# Designing an antibody Fv against a single-stranded DNA-binding protein

A lone leucine, flanked on both sides by pairs of arginines, marks this site near the C-terminus of a single-stranded DNA-binding protein from Actinomycetes. The binder is an antibody Fv with a heavy chain (HC) and a light chain (LC), each numbered sequentially. All structures and outcomes here come from computation and remain unverified by experiment.

Target: MPTEALEREPGTSGQDDRLRSRNEVVLVGRVSSEPETRELPSGDLLVSWRVVVDRPPPRRLPEGRKPPTIDTVDCVAWSAGVRRTARGLSVGDVVAVEGALRRRFWRGGTGMQSRTEVEVESMRRLRRAAAG

Starting binder: VH: DVQLQESGPSLVKPSQTLSLTCSVTGDSITSEKWSWIRKFPGNRLEYMGYVDFDGDPSYNPSLKSRISITRDTSKNQYYLDLNSVTTEDTATYYCANLLLTYWGQGTLVTVSA VL: DIVLTQSPATLSVTPGNSVSLSCRASQSVLIWFHWYQQKSHESPRLLIKFRSIRASGIPSRFSGSGSGTDFTLSINSVETEDFGMYFCQQSVTSNRTFGGGTKLEIK

Predicted starting complex, target first:
Amino acid sequence: MPTEALEREPGTSGQDDRLRSRNEVVLVGRVSSEPETRELPSGDLLVSWRVVVDRPPPRRLPEGRKPPTIDTVDCVAWSAGVRRTARGLSVGDVVAVEGALRRRFWRGGTGMQSRTEVEVESMRRLRRAAAG
Amino acid sequence: DVQLQESGPSLVKPSQTLSLTCSVTGDSITSEKWSWIRKFPGNRLEYMGYVDFDGDPSYNPSLKSRISITRDTSKNQYYLDLNSVTTEDTATYYCANLLLTYWGQGTLVTVSA
Amino acid sequence: DIVLTQSPATLSVTPGNSVSLSCRASQSVLIWFHWYQQKSHESPRLLIKFRSIRASGIPSRFSGSGSGTDFTLSINSVETEDFGMYFCQQSVTSNRTFGGGTKLEIK
């Protein structure tokens, strides 16, 4: 079984046998929701939006059902720079996103709820949606 | 498909302004950012700058005092002006989108007396 | 300025063998790193964008990997059409520096 590549820190003499934690997400996809700015009770700001990423075509089609063609990814931005970029997004823009997966928990009406989202560290708009 | 085509003079005298046009077909020029890149003799590539979605430029700092990148959305074209050229500006000039997925064929510009 | 150092300058390979091309950045560029191919008498062609994402139409024998400063382009089972120049590029700073290139040639 191939071992996932694990980079060692510079300056380590090769005596470190622990695995390094890694949480890195890179996406290129289309914006599928208008960005929404929210202010928390603490006064902290965040912006949330959604990105659609195409799946590669399957190598062979499953019998009797059609495979999904996209994945939809929830994104959130906390830093001022990324929030500024996110607020300028429009549905249909193509973006490149780098960040980390975060799982957020809260209490709902039927118990604990959770959502997995990408906390975006850097992002660039690659293409503006065509004027409609 | 998106196509890009450079046009302009192949010979420019020192101290003059090098002016090139990139014509874009198959896409709206306002949907992307659009770049100029040049290749010197000896296979060295230099990124010169781009014009963004709103027509605002971003330039390589080494060229900032001499370069202008502009566009005309009605013609679906964008332009390079490089002032005060010297023989060191002799290169093949390419237009391309910012991601460099679409390139023009390139045009050789020689700066010579 | 971010300096990109490509090595080796020239790589001779027999078709069918695999190769790796190296590019080192003087400071971290994260994912804002790309690979290009330029064959004789052609415009450059994007191979790998954002460190590891193969561009549309690029054969699966090409792959990119790396960290924030050390990047590798791998070509499994080199074909005769792969010979030419290979350039790395960073897109963090406004000069969007290219590396000096690696020439891949037939052994």

At the start, HC faces the target's basic tail: HC D27 and E32 form salt bridges with target R127, and HC D54 with target R128. LC lays I31, W32 and F50 against the target's strands. Each mutant is compared with the parent, the best design up to that point.

## HC E32P

Q: Is the HC E32P mutant predicted to gain or lose affinity for the target?

A: It loses a great deal of predicted affinity, and the parent stays. In CDR-H1, E32 packs against target R127 and forms a salt bridge with it. With proline, the model finds no reliable binding arrangement. Proline removes the negative charge and restricts the backbone, and either could be responsible.

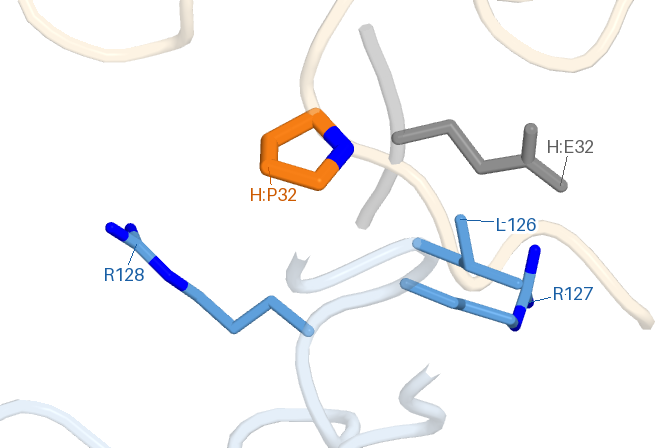
HC E32P is overlaid on the parent's pose near target L126, R127 and R128, with the old side chain gray, the new one orange and target residues blue. The close-ups each come from a single predicted structure, whose polar contacts are dashed; the description keeps to bonds found in a majority of the models.

## HC D54W

Q: Could HC D54W cost the binder some of its modelled grip?

A: Yes, the modelled grip loosens sharply, so the change is dropped. D54 in CDR-H2 pairs with target R128, whereas the mutant cannot be placed on the target with confidence. A bulky, neutral tryptophan probably suits this spot poorly because it cannot replace the salt bridge and may crowd its neighbors.

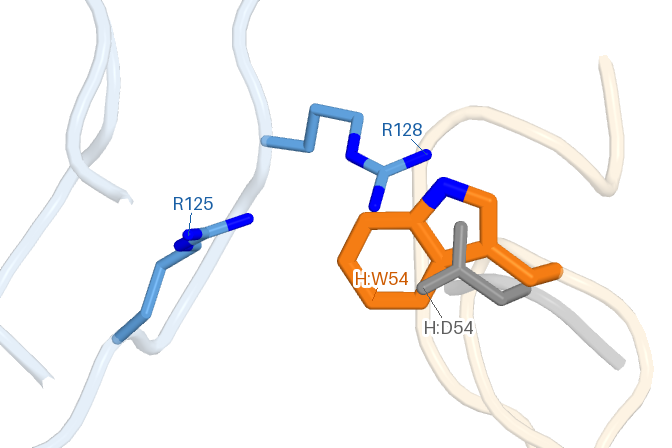
HC D54W is overlaid on the parent's pose beside target R125 and R128.

## LC V92K

Q: Might the LC V92K mutant be expected to bind more poorly?

A: No; predicted binding is similar, and the parent is kept. V92 in CDR-L3 only grazes target R124, while K92 makes a backbone hydrogen bond to it. Such a bond needs no particular side chain, and the added positive charge has no evident net effect.

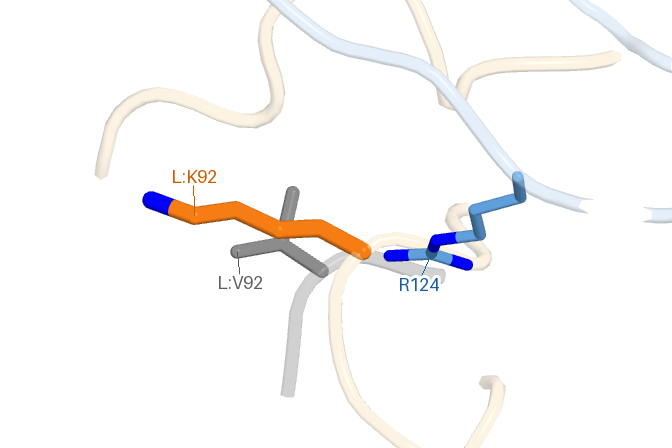
LC V92K is shown with target R124.

## HC L99P

Q: In what direction, if any, would HC L99P move predicted binding?

A: Steeply downward, so leucine stays. L99 in CDR-H3 rests against target L126, a nonpolar pairing amid the arginines. The proline mutant has no dependable pose. Its ring may distort this short loop, which could matter more than the leucine contact itself.

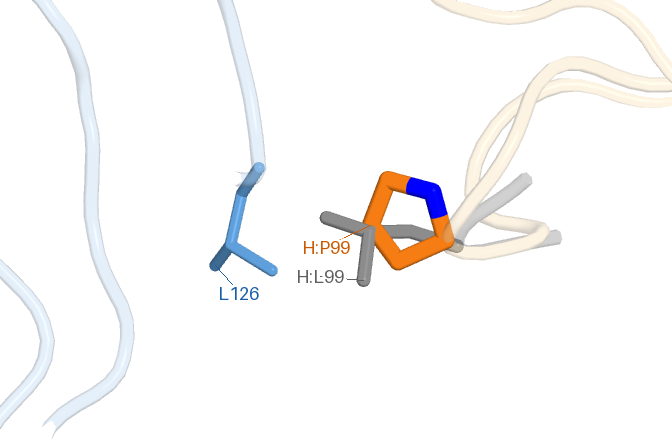
HC L99P is overlaid on the parent's pose next to target L126.

## HC E32D

Q: Does HC E32D weaken or strengthen the computed grip?

A: Neither; the computed grip is essentially unchanged, and E32 is retained. The shorter aspartate gives up the packing against target R127 but keeps the salt bridge. Elsewhere, LC L30 gains contact with target R8. Together with the proline result, this suggests that an acid on an unrestricted backbone matters more than side-chain length.

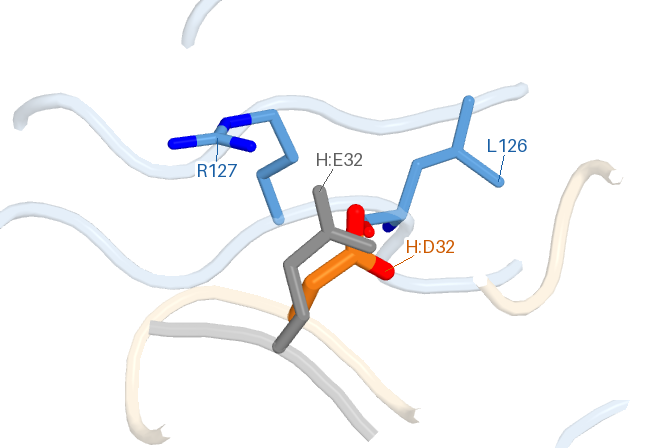
HC E32D is shown with target L126 and R127.

## LC V92S

Q: Does the LC V92S mutant gain or lose predicted affinity?

A: Neither; predicted affinity is about the same, and the parent stands. Like lysine, serine turns valine's faint contact with target R124 into a backbone hydrogen bond. Nonpolar, basic and small polar residues fare alike here, so the side chain seems to contribute little.

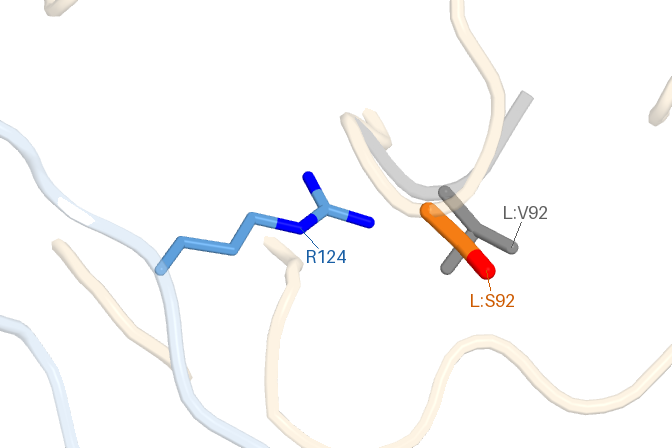
LC V92S is shown beside target R124.

## LC I53D

Q: Could LC I53D loosen the binder's modelled hold?

A: No, the modelled hold stays much as before, and the change is not adopted. I53 in CDR-L2 brushes target V26 and V28, while aspartate makes no lasting contact. Those light touches appear dispensable, and the new acid finds no partner despite the target's many arginines.

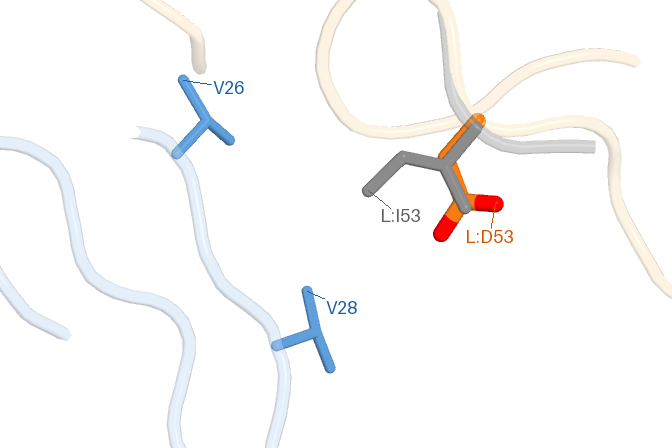
LC I53D is shown with target V26 and V28.

## LC L30G

Q: Should poorer binding be expected from the LC L30G mutant?

A: No; it is predicted to bind better and becomes the parent. L30 in CDR-L1 makes only glancing contact with target E98, and glycine has no persistent contact, so the contacts do not explain the gain. Glycine may let the loop settle more comfortably around neighboring LC I31 and W32.

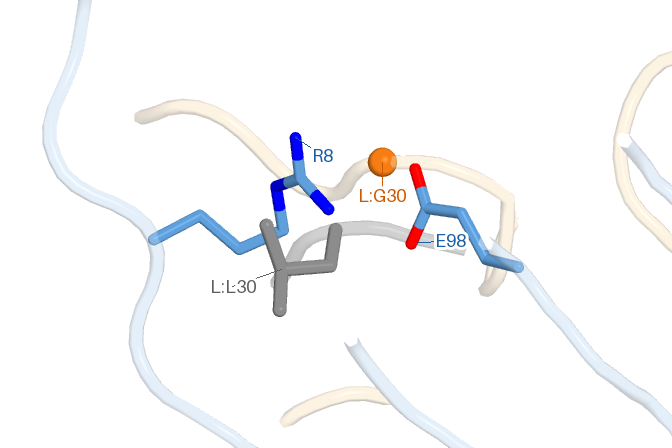
LC L30G is shown with target R8 and E98.

## HC F53V

Q: Which way, if at all, would HC F53V shift predicted binding?

A: Far downward, and the parent keeps its phenylalanine. F53 in CDR-H2 lies against target R125, R127 and R128; with valine, no trustworthy pose emerges. A flat aromatic ring can cover long arginine side chains and interact favorably with their charges. Valine probably lacks the reach and surface to do so.

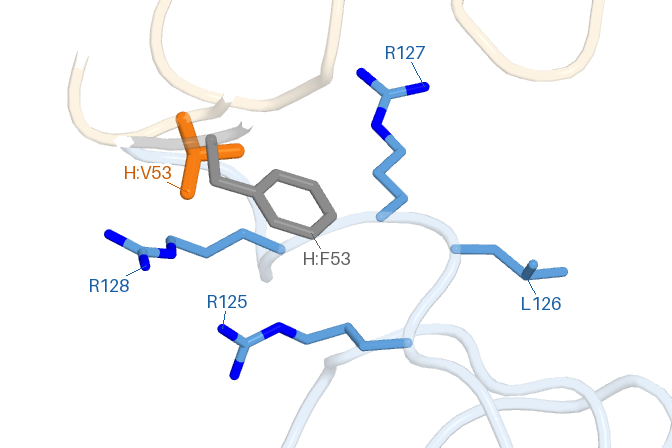
HC F53V is shown with target R125, L126, R127 and R128.

## HC S31L

Q: Is HC S31L predicted to weaken or strengthen the grip?

A: It strengthens the predicted grip and is carried forward alongside LC L30G. In the parent, S31 of CDR-H1 packs against target R127, and its backbone hydrogen-bonds to the backbone of target R128. Leucine preserves both interactions and also reaches target A130. The added nonpolar contact plausibly accounts for the gain.

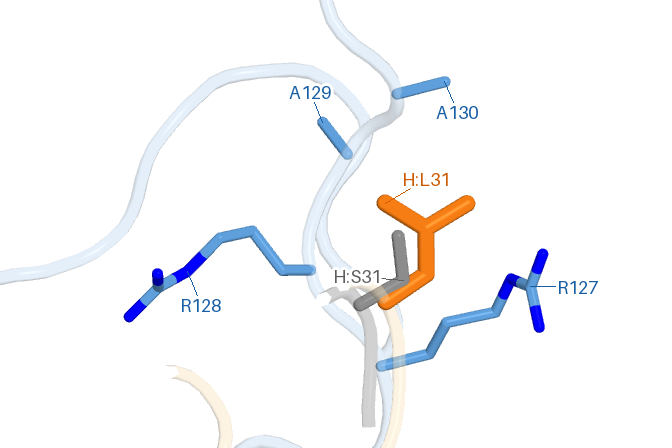
HC S31L is shown with target R127, R128, A129 and A130.

## HC L99I

Q: Is affinity expected to rise or fall in the HC L99I mutant?

A: Neither; expected affinity is about level, so L99 remains. Leucine packs against target L126, whereas isoleucine only skims it. Since looser contact is tolerated, the earlier loss with proline more likely reflects the loop's backbone than a need for tight packing.

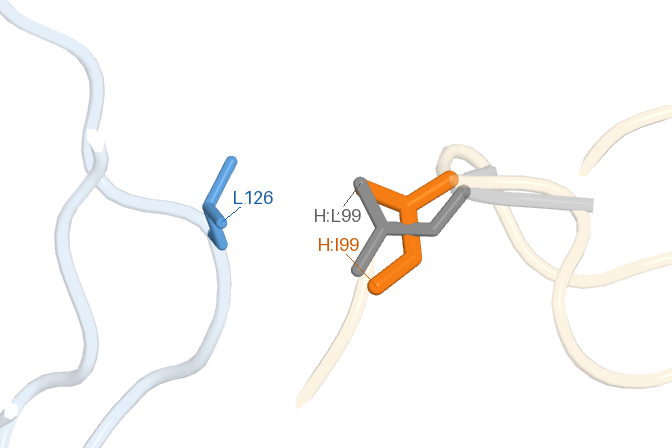
HC L99I is shown beside target L126.

## HC L98G

Q: Could HC L98G cost the binder any of its computed grip?

A: No, the computed grip tightens, and this mutant becomes the parent. Neither leucine nor glycine at this CDR-H3 position keeps contact with the target, but the surroundings shift. HC L31 now packs against target R128, and HC F53 regains a backbone hydrogen bond to R128 seen in the starting design. HC E32 stops packing against target R127. The benefit seems indirect, perhaps because removing bulk lets the HC loops reseat.

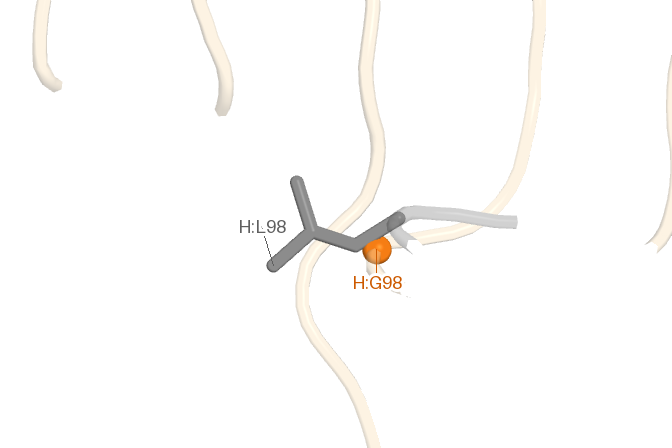
HC L98G is shown with no target residue near enough to be drawn.

## LC F50L

Q: Might the LC F50L mutant be predicted to bind less well?

A: Yes, much poorer binding is expected, and the change is rejected. F50 in CDR-L2 covers a nonpolar patch formed by target V28, A96 and L126. The leucine mutant yields no convincing placement. Leucine is also hydrophobic, so the size and flat shape of the ring are probably what this patch needs.

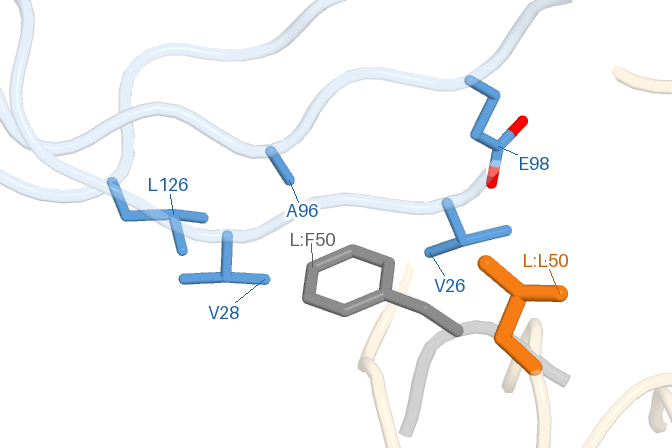
LC F50L is shown with target V26, V28, A96, E98 and L126.

## HC F53G

Q: In what direction, if any, would HC F53G move modelled binding?

A: Sharply downward; the parent is unchanged. In this parent, F53 spans target R125, L126, R127 and R128, with a backbone hydrogen bond to R128. Glycine leaves the model without a credible pose. As with valine, losing the broad aromatic surface is the likely cause.

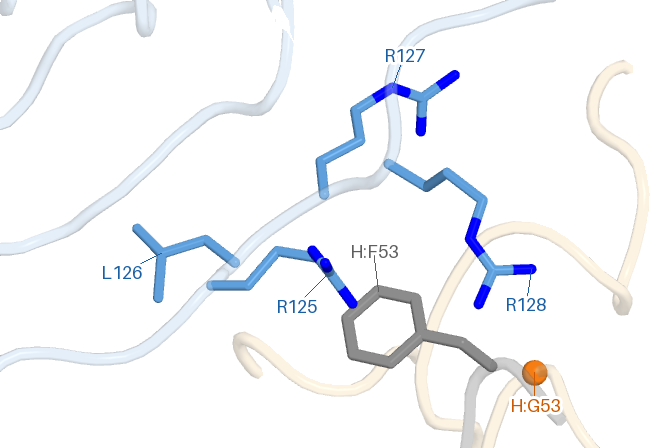
HC F53G is overlaid on the parent's pose near target R125, L126, R127 and R128.

## The best design

The best design combines LC L30G, HC S31L and HC L98G. It is predicted to bind far better than the starting Fv, although confidence in its modelled interface is only moderate.

Final binder: VH: DVQLQESGPSLVKPSQTLSLTCSVTGDSITLEKWSWIRKFPGNRLEYMGYVDFDGDPSYNPSLKSRISITRDTSKNQYYLDLNSVTTEDTATYYCANGLLTYWGQGTLVTVSA VL: DIVLTQSPATLSVTPGNSVSLSCRASQSVGIWFHWYQQKSHESPRLLIKFRSIRASGIPSRFSGSGSGTDFTLSINSVETEDFGMYFCQQSVTSNRTFGGGTKLEIK

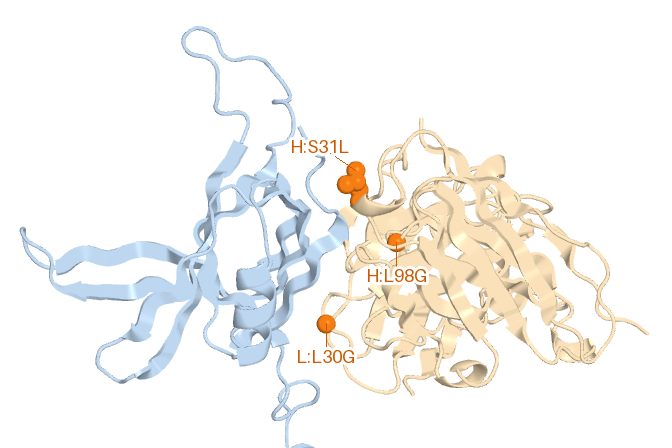
The whole final complex is shown with the target pale blue, the binder pale orange and the side chains that differ from the start as orange spheres.

## What this target wants from a binder

The predictions favor aromatic rings at HC 53, across target R125 to R128, and at LC 50, over target V28, A96 and L126. They favor acids facing the arginines: glutamate or aspartate at HC 32 for target R127, and aspartate at HC 54 for target R128. Leucine suits HC 31, where it reaches target A130, and either leucine or isoleucine serves at HC 99, beside target L126.

Glycine is preferred to leucine at LC 30 and HC 98, apparently for indirect reasons, while LC 53 and LC 92 tolerate the changes tried without benefit. HC D27 and LC I31, W32, R51 and S91 also contact the target, but their importance is untested.

The predictions argue against shrinking either aromatic at HC 53 or LC 50, replacing the HC 54 acid with tryptophan, or putting proline at HC 32 or HC 99.